# Side-chain swaps in a minibinder against an Arcanobacterium pyrophosphohydrolase

The target is (deoxy)nucleoside triphosphate pyrophosphohydrolase from Arcanobacterium.

Target sequence: MAGVESENDVSEKIIRVSGGIFYQAGKILAAQRASGRDLAEYWEFPGGKIEAGESGREALYRELKEELQVEAEIGEFFARSTYRYSFGTVILDTYFCAWRSGDWKLHVHKELRWLAISELLTLQWAPADVPIIEKLLQEDFSAGIY

Starting binder sequence: MEKFTLKEGIEIIKRILPVLGHIVEKSLEEIKESSSEEEKERLRRKLVRIILMFGRMIVKVIENIQ

Predicted structure:
Amino acid sequence: MAGVESENDVSEKIIRVSGGIFYQAGKILAAQRASGRDLAEYWEFPGGKIEAGESGREALYRELKEELQVEAEIGEFFARSTYRYSFGTVILDTYFCAWRSGDWKLHVHKELRWLAISELLTLQWAPADVPIIEKLLQEDFSAGIY
Amino acid sequence: MEKFTLKEGIEIIKRILPVLGHIVEKSLEEIKESSSEEEKERLRRKLVRIILMFGRMIVKVIENIQ
Repeated sequence: MAGVESENDVSEKIIRVSGGIFYQAGKILAAQRASGRDLAEYWEFPGGKIEAGESGREALYRELKEELQVEAEIGEFFARSTYRYSFGTVILDTYFCAWRSGDWKLHVHKELRWLAISELLTLQWAPADVPIIEKLLQEDFSAGIY
Repeated sequence: MEKFTLKEGIEIIKRILPVLGHIVEKSLEEIKESSSEEEKERLRRKLVRIILMFGRMIVKVIENIQ
């Protein structure tokens, strides 16, 4: 019996995340991550980790209420990205969201900013969010983007 | 659009260009893999629109450098 050769520290960590794409009046909502965290001050779609027992949509609804004090309708799935960070591999699912109520309070983010599609790349987005931006730039879902 | 320092404008443009490069590469591969001339032409027109959009982005950044 030689089961002593355990591989206790080699497991990759998988982090499932939901992000919300609020598109309103030709603009997309971007949220800046707080200082002192992984990817501090990078920009992201607001949202958070999917907890055990939650769907991606359920997690997003909960996170938007917790982080921004907003109730949102969680709409169509848009895109998934996968990115490997030193702290774990993030699998990000994004959904279009519509605001229903709430006042956009910043409980965890440093700043919120509404940007036209043509302005999105003026921000430094978290690497996992960049493929989502790339897809948004290639989609023709809004004729008034420019 | 916000105003930028020279340093900020340069950093933004340096961030934009790799994204455009990736999109162009992926788009050209998709065009080559398409089996229909009609679909190829549609994809080419889409790529041209994207390139022009990026050009307008870069011009706007430059115009807003203080």

Both the target–binder structures and the binding outcomes are computed, not measured.

Trial 1. The swap F4→H leaves predicted affinity about level and is not kept. In a loop near the binder's N-terminus, F4 rests against target T122, whereas the more polar histidine finds no stable partner. This contact appears dispensable.

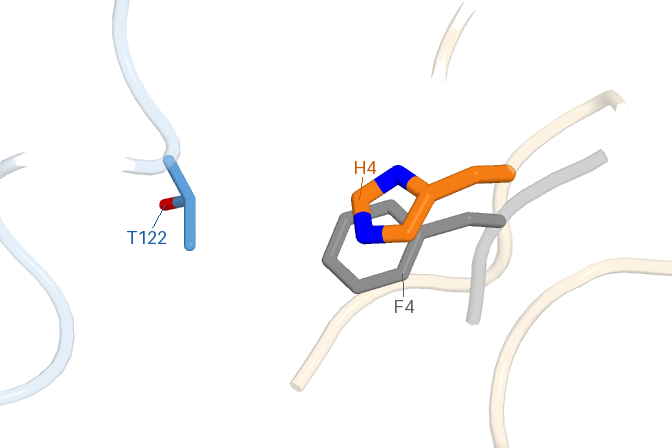
F4→H beside target T122, with the old side chain in gray, the new one in orange and target residues in blue. The close-ups each come from a single predicted structure, whose polar contacts are dashed; the text goes by what most predictions agree on, which may be fewer bonds.

Trial 2. With I12→H and R49→K, predicted affinity falls sharply, and both are dropped. I12, in the binder's first helix, lies against target T122, while R49, in the second, has no consistent contact. The variant cannot be placed reliably on the target. Losing the nonpolar I12 is the likelier cause, though neither swap is isolated.

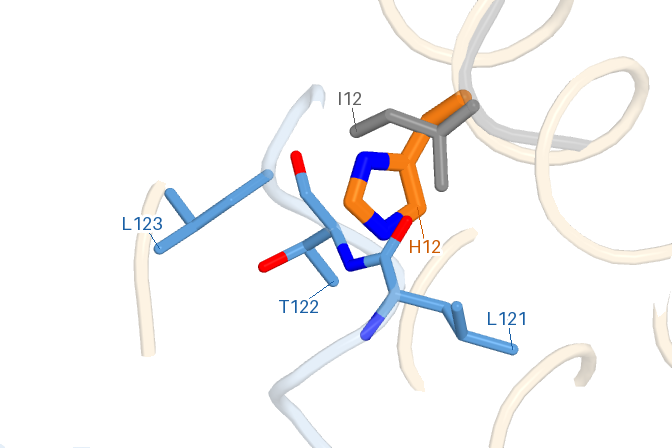
I12→H near target L121, T122 and L123, with the variant overlaid on the earlier design's pose.

Trial 3. F4→Y with R56→M is expected to make little difference, so neither stays. Tyrosine only grazes target T122, and position 56, in the binder's second helix, has no lasting contact either way. Binder R15 also loses its hydrogen bond to the backbone of target L123, at no evident cost.

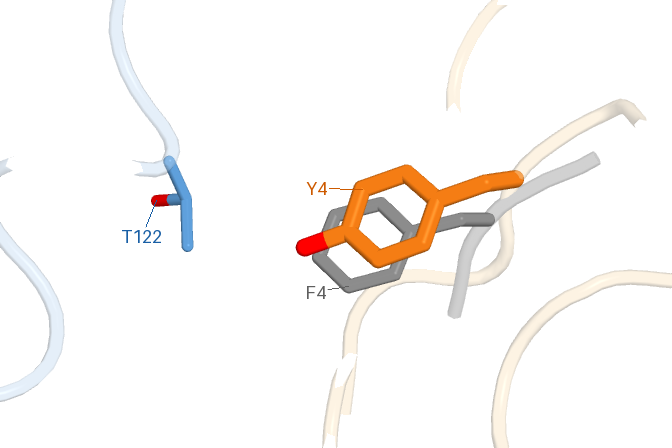
F4→Y beside target T122.

Trial 4. I12→T and R15→L give a much weaker predicted binder and are discarded. R15, in the binder's first helix, hydrogen-bonds to the backbone of target L121, T122 and L123 and leans on Q124. Leucine's side chain cannot donate such bonds, and threonine offers target T122 less nonpolar surface than I12. Either loss could explain the lack of a dependable modeled complex.

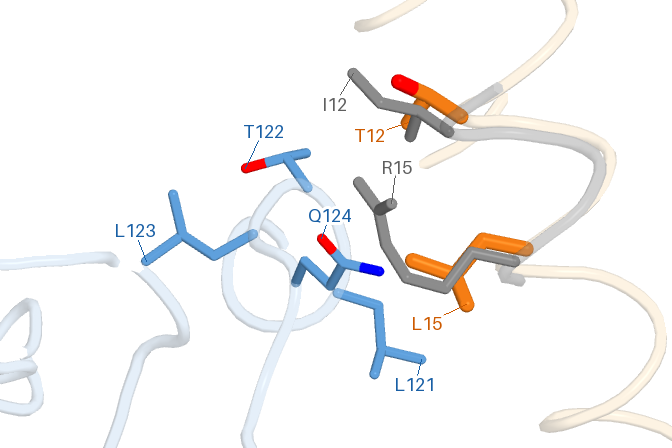
R15→L and I12→T near target L121, T122, L123 and Q124.

Trial 5. R15→Y is expected to hurt and is not adopted. Tyrosine packs against target L121 and Q124 and hydrogen-bonds to the backbone of W125, while binder M57 gains contact with L121. Arginine's bonds to the target's L121–L123 backbone disappear, however. A lone hydroxyl is probably a poor substitute for a charged group that can reach several carbonyls at once.

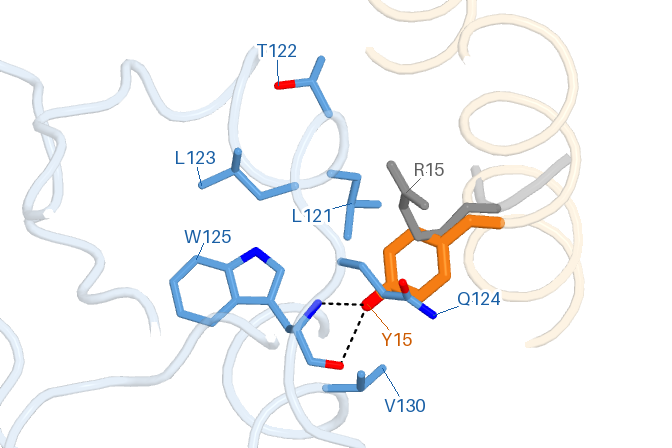
R15→Y among target L121, T122, L123, Q124, W125 and V130.

Trial 6. Predicted affinity drops steeply with I50→G, which is set aside. I50, in the binder's second helix, sits against target Q138; glycine merely brushes F141. Binder M53 and F54 trade target L137 for F141, and R15 loses its bond to target L123. Removing the side chain seems to shift the helix's packing, and glycine may also destabilize the helix itself.

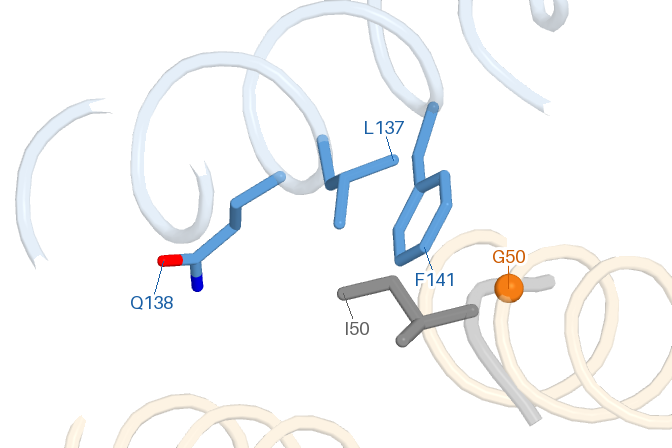
I50→G near target L137, Q138 and F141.

Trial 7. The pair V19→K and M53→I is expected to weaken binding greatly and is dropped. V19, in the binder's first helix, packs against target L121 and E134, and M53, in the second, against L137. No reliable arrangement emerges for the variant. Lysine could in principle pair with E134, but its charge may sit badly beside L121; the branched I53 could also contribute.

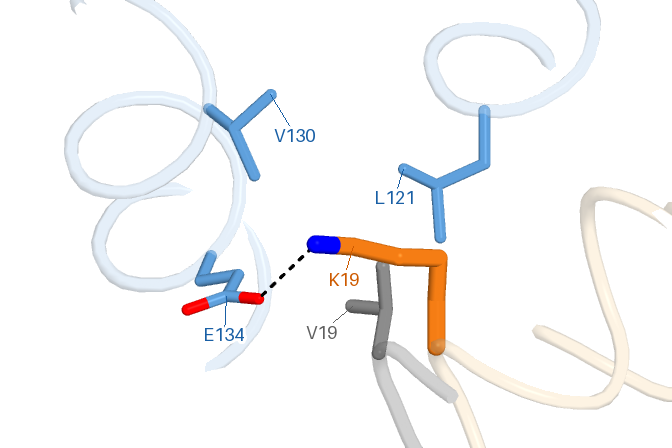
V19→K near target L121, V130 and E134.

Trial 8. F4→Q with V19→L also makes a far weaker expected binder, and neither is retained. The model leaves its position on the target uncertain. Since binder F4 can give up its contact with target T122 harmlessly in trial 1, suspicion falls on L19, which may be too large for the space by target L121 and E134.

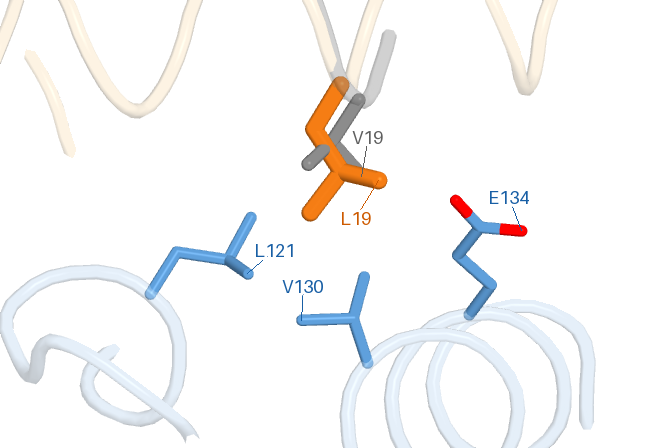
V19→L near target L121, V130 and E134.

Trial 9. After R56→H, predicted affinity is essentially unchanged, and the starting sequence remains the best design so far. Neither side chain holds a contact with the target, which fits the tolerance of methionine here in trial 3.

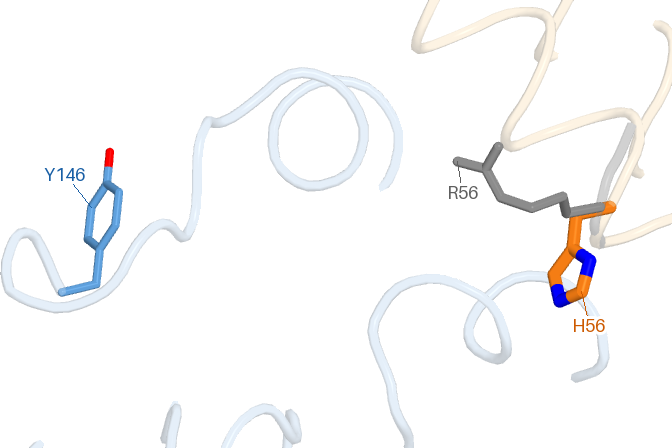
R56→H with target Y146.

Trial 10. Predicted affinity rises with I50→T and M53→F, making this the best design so far. Binder position 53 moves from target L137 to I117 and S118, where the phenyl ring may supply a broad nonpolar face. The smaller T50 only skims target L137 and Q138, and R15 loses its bond to the target L123 backbone. The new ring packing is a plausible source of the gain, but the swaps act together.

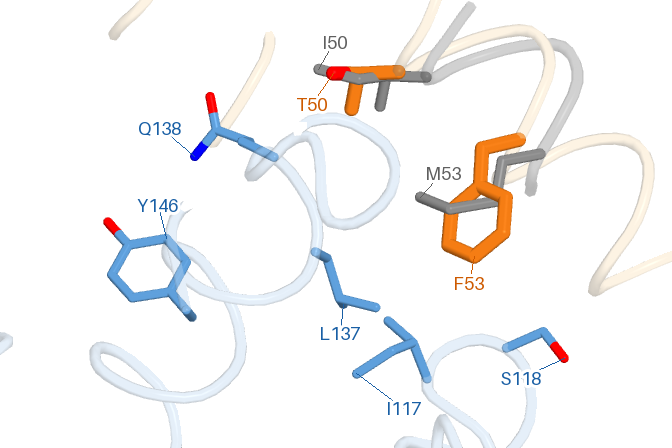
M53→F and I50→T near target I117, S118, L137, Q138 and Y146.

Trial 11. E30→A with the reversal T50→I lowers predicted affinity, so E30 and T50 stay. Position 30, in the binder's first helix, has no regular target contact before or after. I50 regains its packing on target Q138, but binder K46 loses Q138 and M57 loses target L137. Threonine may suit the F53 design better, although an indirect effect of A30 remains possible.

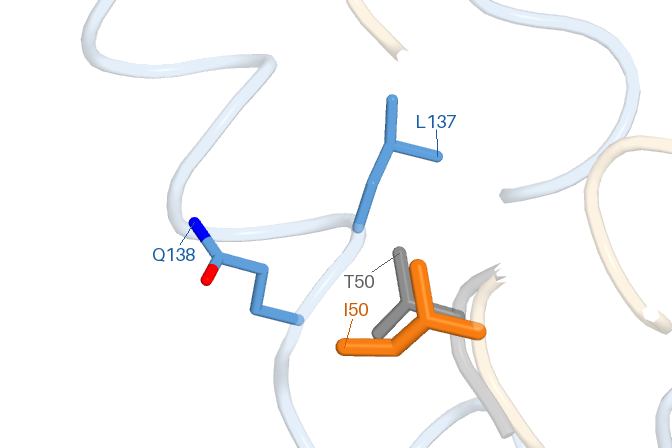
T50→I near target L137 and Q138.

Trial 12. R15→Y, now in the design carrying T50 and F53, yields a much weaker predicted binder and is rejected. Here arginine hydrogen-bonds to the backbone of target L121 and T122 and packs against L123 and Q124. With tyrosine, the binder has no well-defined placement, again suggesting that arginine anchors this end of the target helix.

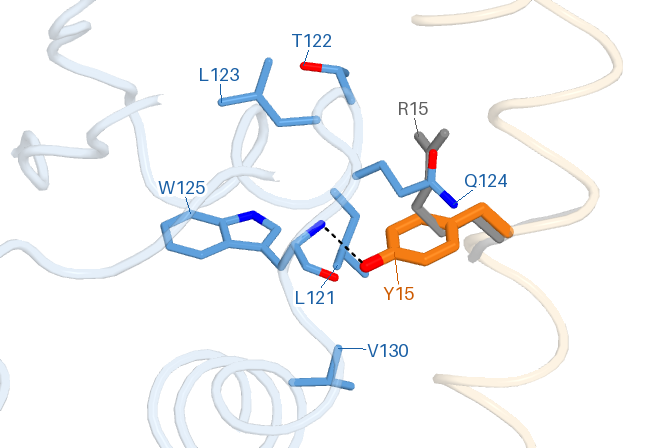
R15→Y with target L121, T122, L123, Q124, W125 and V130.

Trial 13. I12→L is expected to hurt, and isoleucine is kept. Leucine still meets target T122, but nearby contacts go: binder E2's salt bridge with target R113, F4's packing on T122 and R15's on L123. Shape appears to matter as well as hydrophobicity, perhaps because isoleucine's branching helps seat its neighbors.

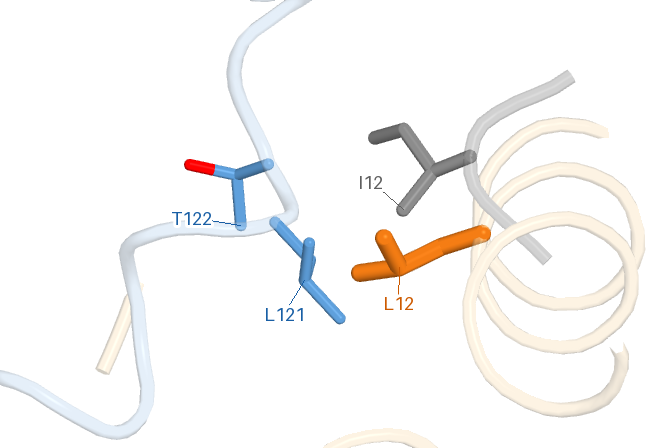
I12→L beside target L121 and T122.

Trial 14. With F4→L and R15→H, a large fall in affinity is predicted, and both are discarded. The modeled complex is too uncertain to show new contacts. Histidine is shorter than arginine and mostly uncharged, so it probably cannot maintain the bonds to the target L121 and T122 backbone. The loss of F4's ring beside T122 seems a lesser factor.

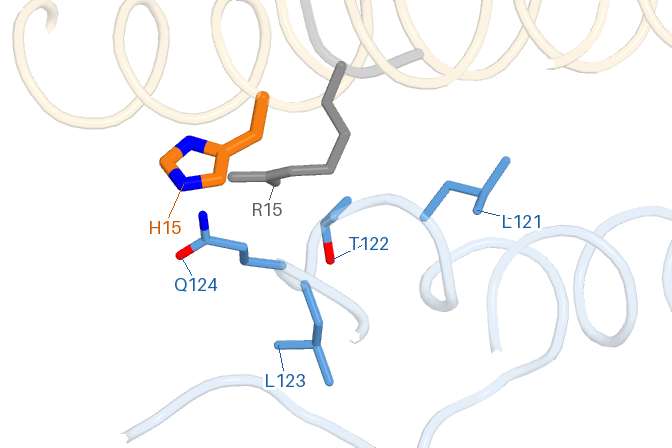
R15→H near target L121, T122, L123 and Q124.

Trial 15. R15→L together with K46→M is expected to hurt severely and is not carried forward. K46, in the binder's second helix, had rested on target Q138, and the variant has no trustworthy pose. Removing R15's backbone hydrogen bonds fits the earlier results, though M46 may share responsibility.

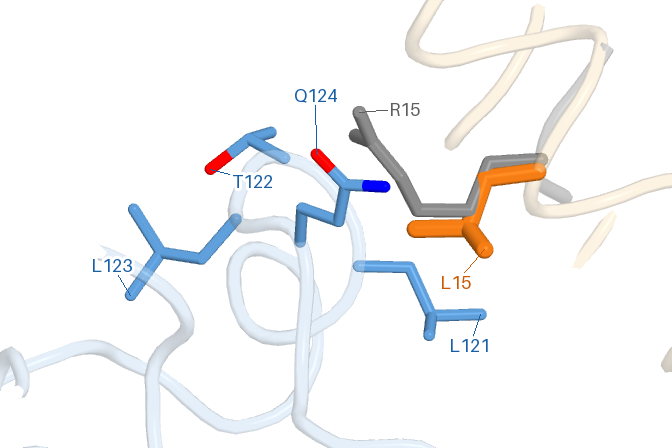
R15→L near target L121, T122, L123 and Q124, with the variant overlaid on the earlier design's pose.

Trial 16. E2→R and K60→E produce a stronger expected binder, which becomes the best design so far. In the binder's N-terminal loop, the salt bridge to target R113 gives way to a close approach of like charges, ordinarily a penalty. In the second helix, K60 has no settled contact, while E60 lightly touches target S118. The backbone of binder M1 gains a hydrogen bond to target E119, which may compensate, but the contacts do not fully explain the gain.

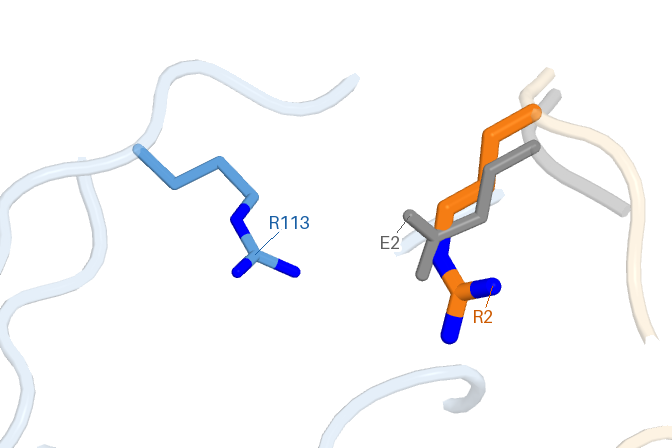
E2→R beside target R113.

Trial 17. P18→M raises predicted affinity and is carried forward. Neither residue makes steady contact with the target. Binder R15 shifts its packing from target L123 to L121, and R49 loses a hydrogen bond to the target Q138 backbone. Proline disrupts helical hydrogen bonding, so replacing it may steady the binder's first helix between R15 and V19.

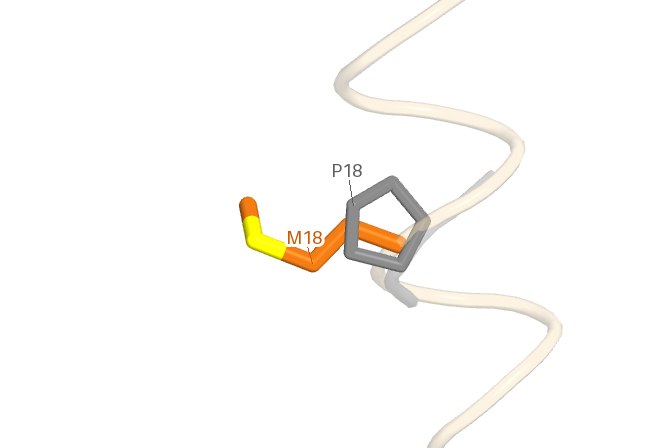
P18→M, with no target residue close enough to be drawn.

Trial 18. F54→Y is expected to be a far weaker binder, so F54 stays. This second-helix phenylalanine packs against target L121 and L137, which tyrosine scarcely reaches. Binder H22 loses its hydrogen bond to target E134, and I23 its contact with Q138. F53 picks up target L137, and R15 shifts back from L121 to L123. The added hydroxyl probably fits poorly between the leucines and unsettles the surrounding interface.

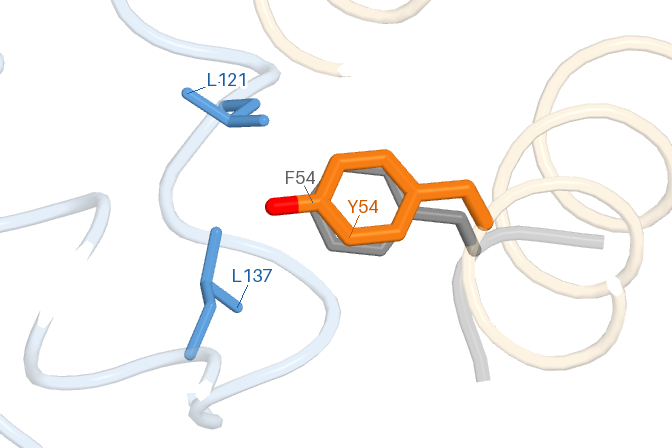
F54→Y beside target L121 and L137.

The best design overall comes from trial 17. It carries E2→R, P18→M, I50→T, M53→F and K60→E, has a confidently modeled interface, and is predicted to bind much more strongly than the start.

Final binder sequence: MRKFTLKEGIEIIKRILMVLGHIVEKSLEEIKESSSEEEKERLRRKLVRTILFFGRMIVEVIENIQ

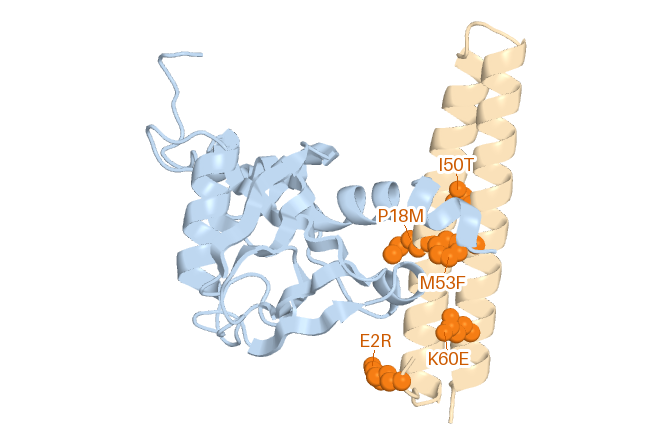
The final complex, with the target in pale blue, the binder in pale orange and side chains that differ from the start as orange spheres.

Against this target, the predictions favor nonpolar packing around its L121 and L137, flanked by hydrogen bonds. Binder F54 spans both leucines, I16 and the compact V19 lie against L121, and M57 meets S118 and L137. Isoleucine is preferred at binder position 12, against target T122, and arginine at 15, where it bonds to the target L121 backbone. Phenylalanine at 53, against target I117 and S118, is favored in combination with threonine at 50. On the polar side, binder H22 hydrogen-bonds to target E134, I23 rests on E134 and Q138, and R49 forms a salt bridge with D140, though these roles are not tested individually.

The predictions argue against replacing binder R15, reshaping I12, adding a hydroxyl to F54, or having glycine at 50 or proline at 18. Larger or charged residues at 19 look unfavorable too, although they appear only in paired swaps. Binder positions 4 and 56 seem tolerant, and a salt bridge to target R113 does not appear necessary.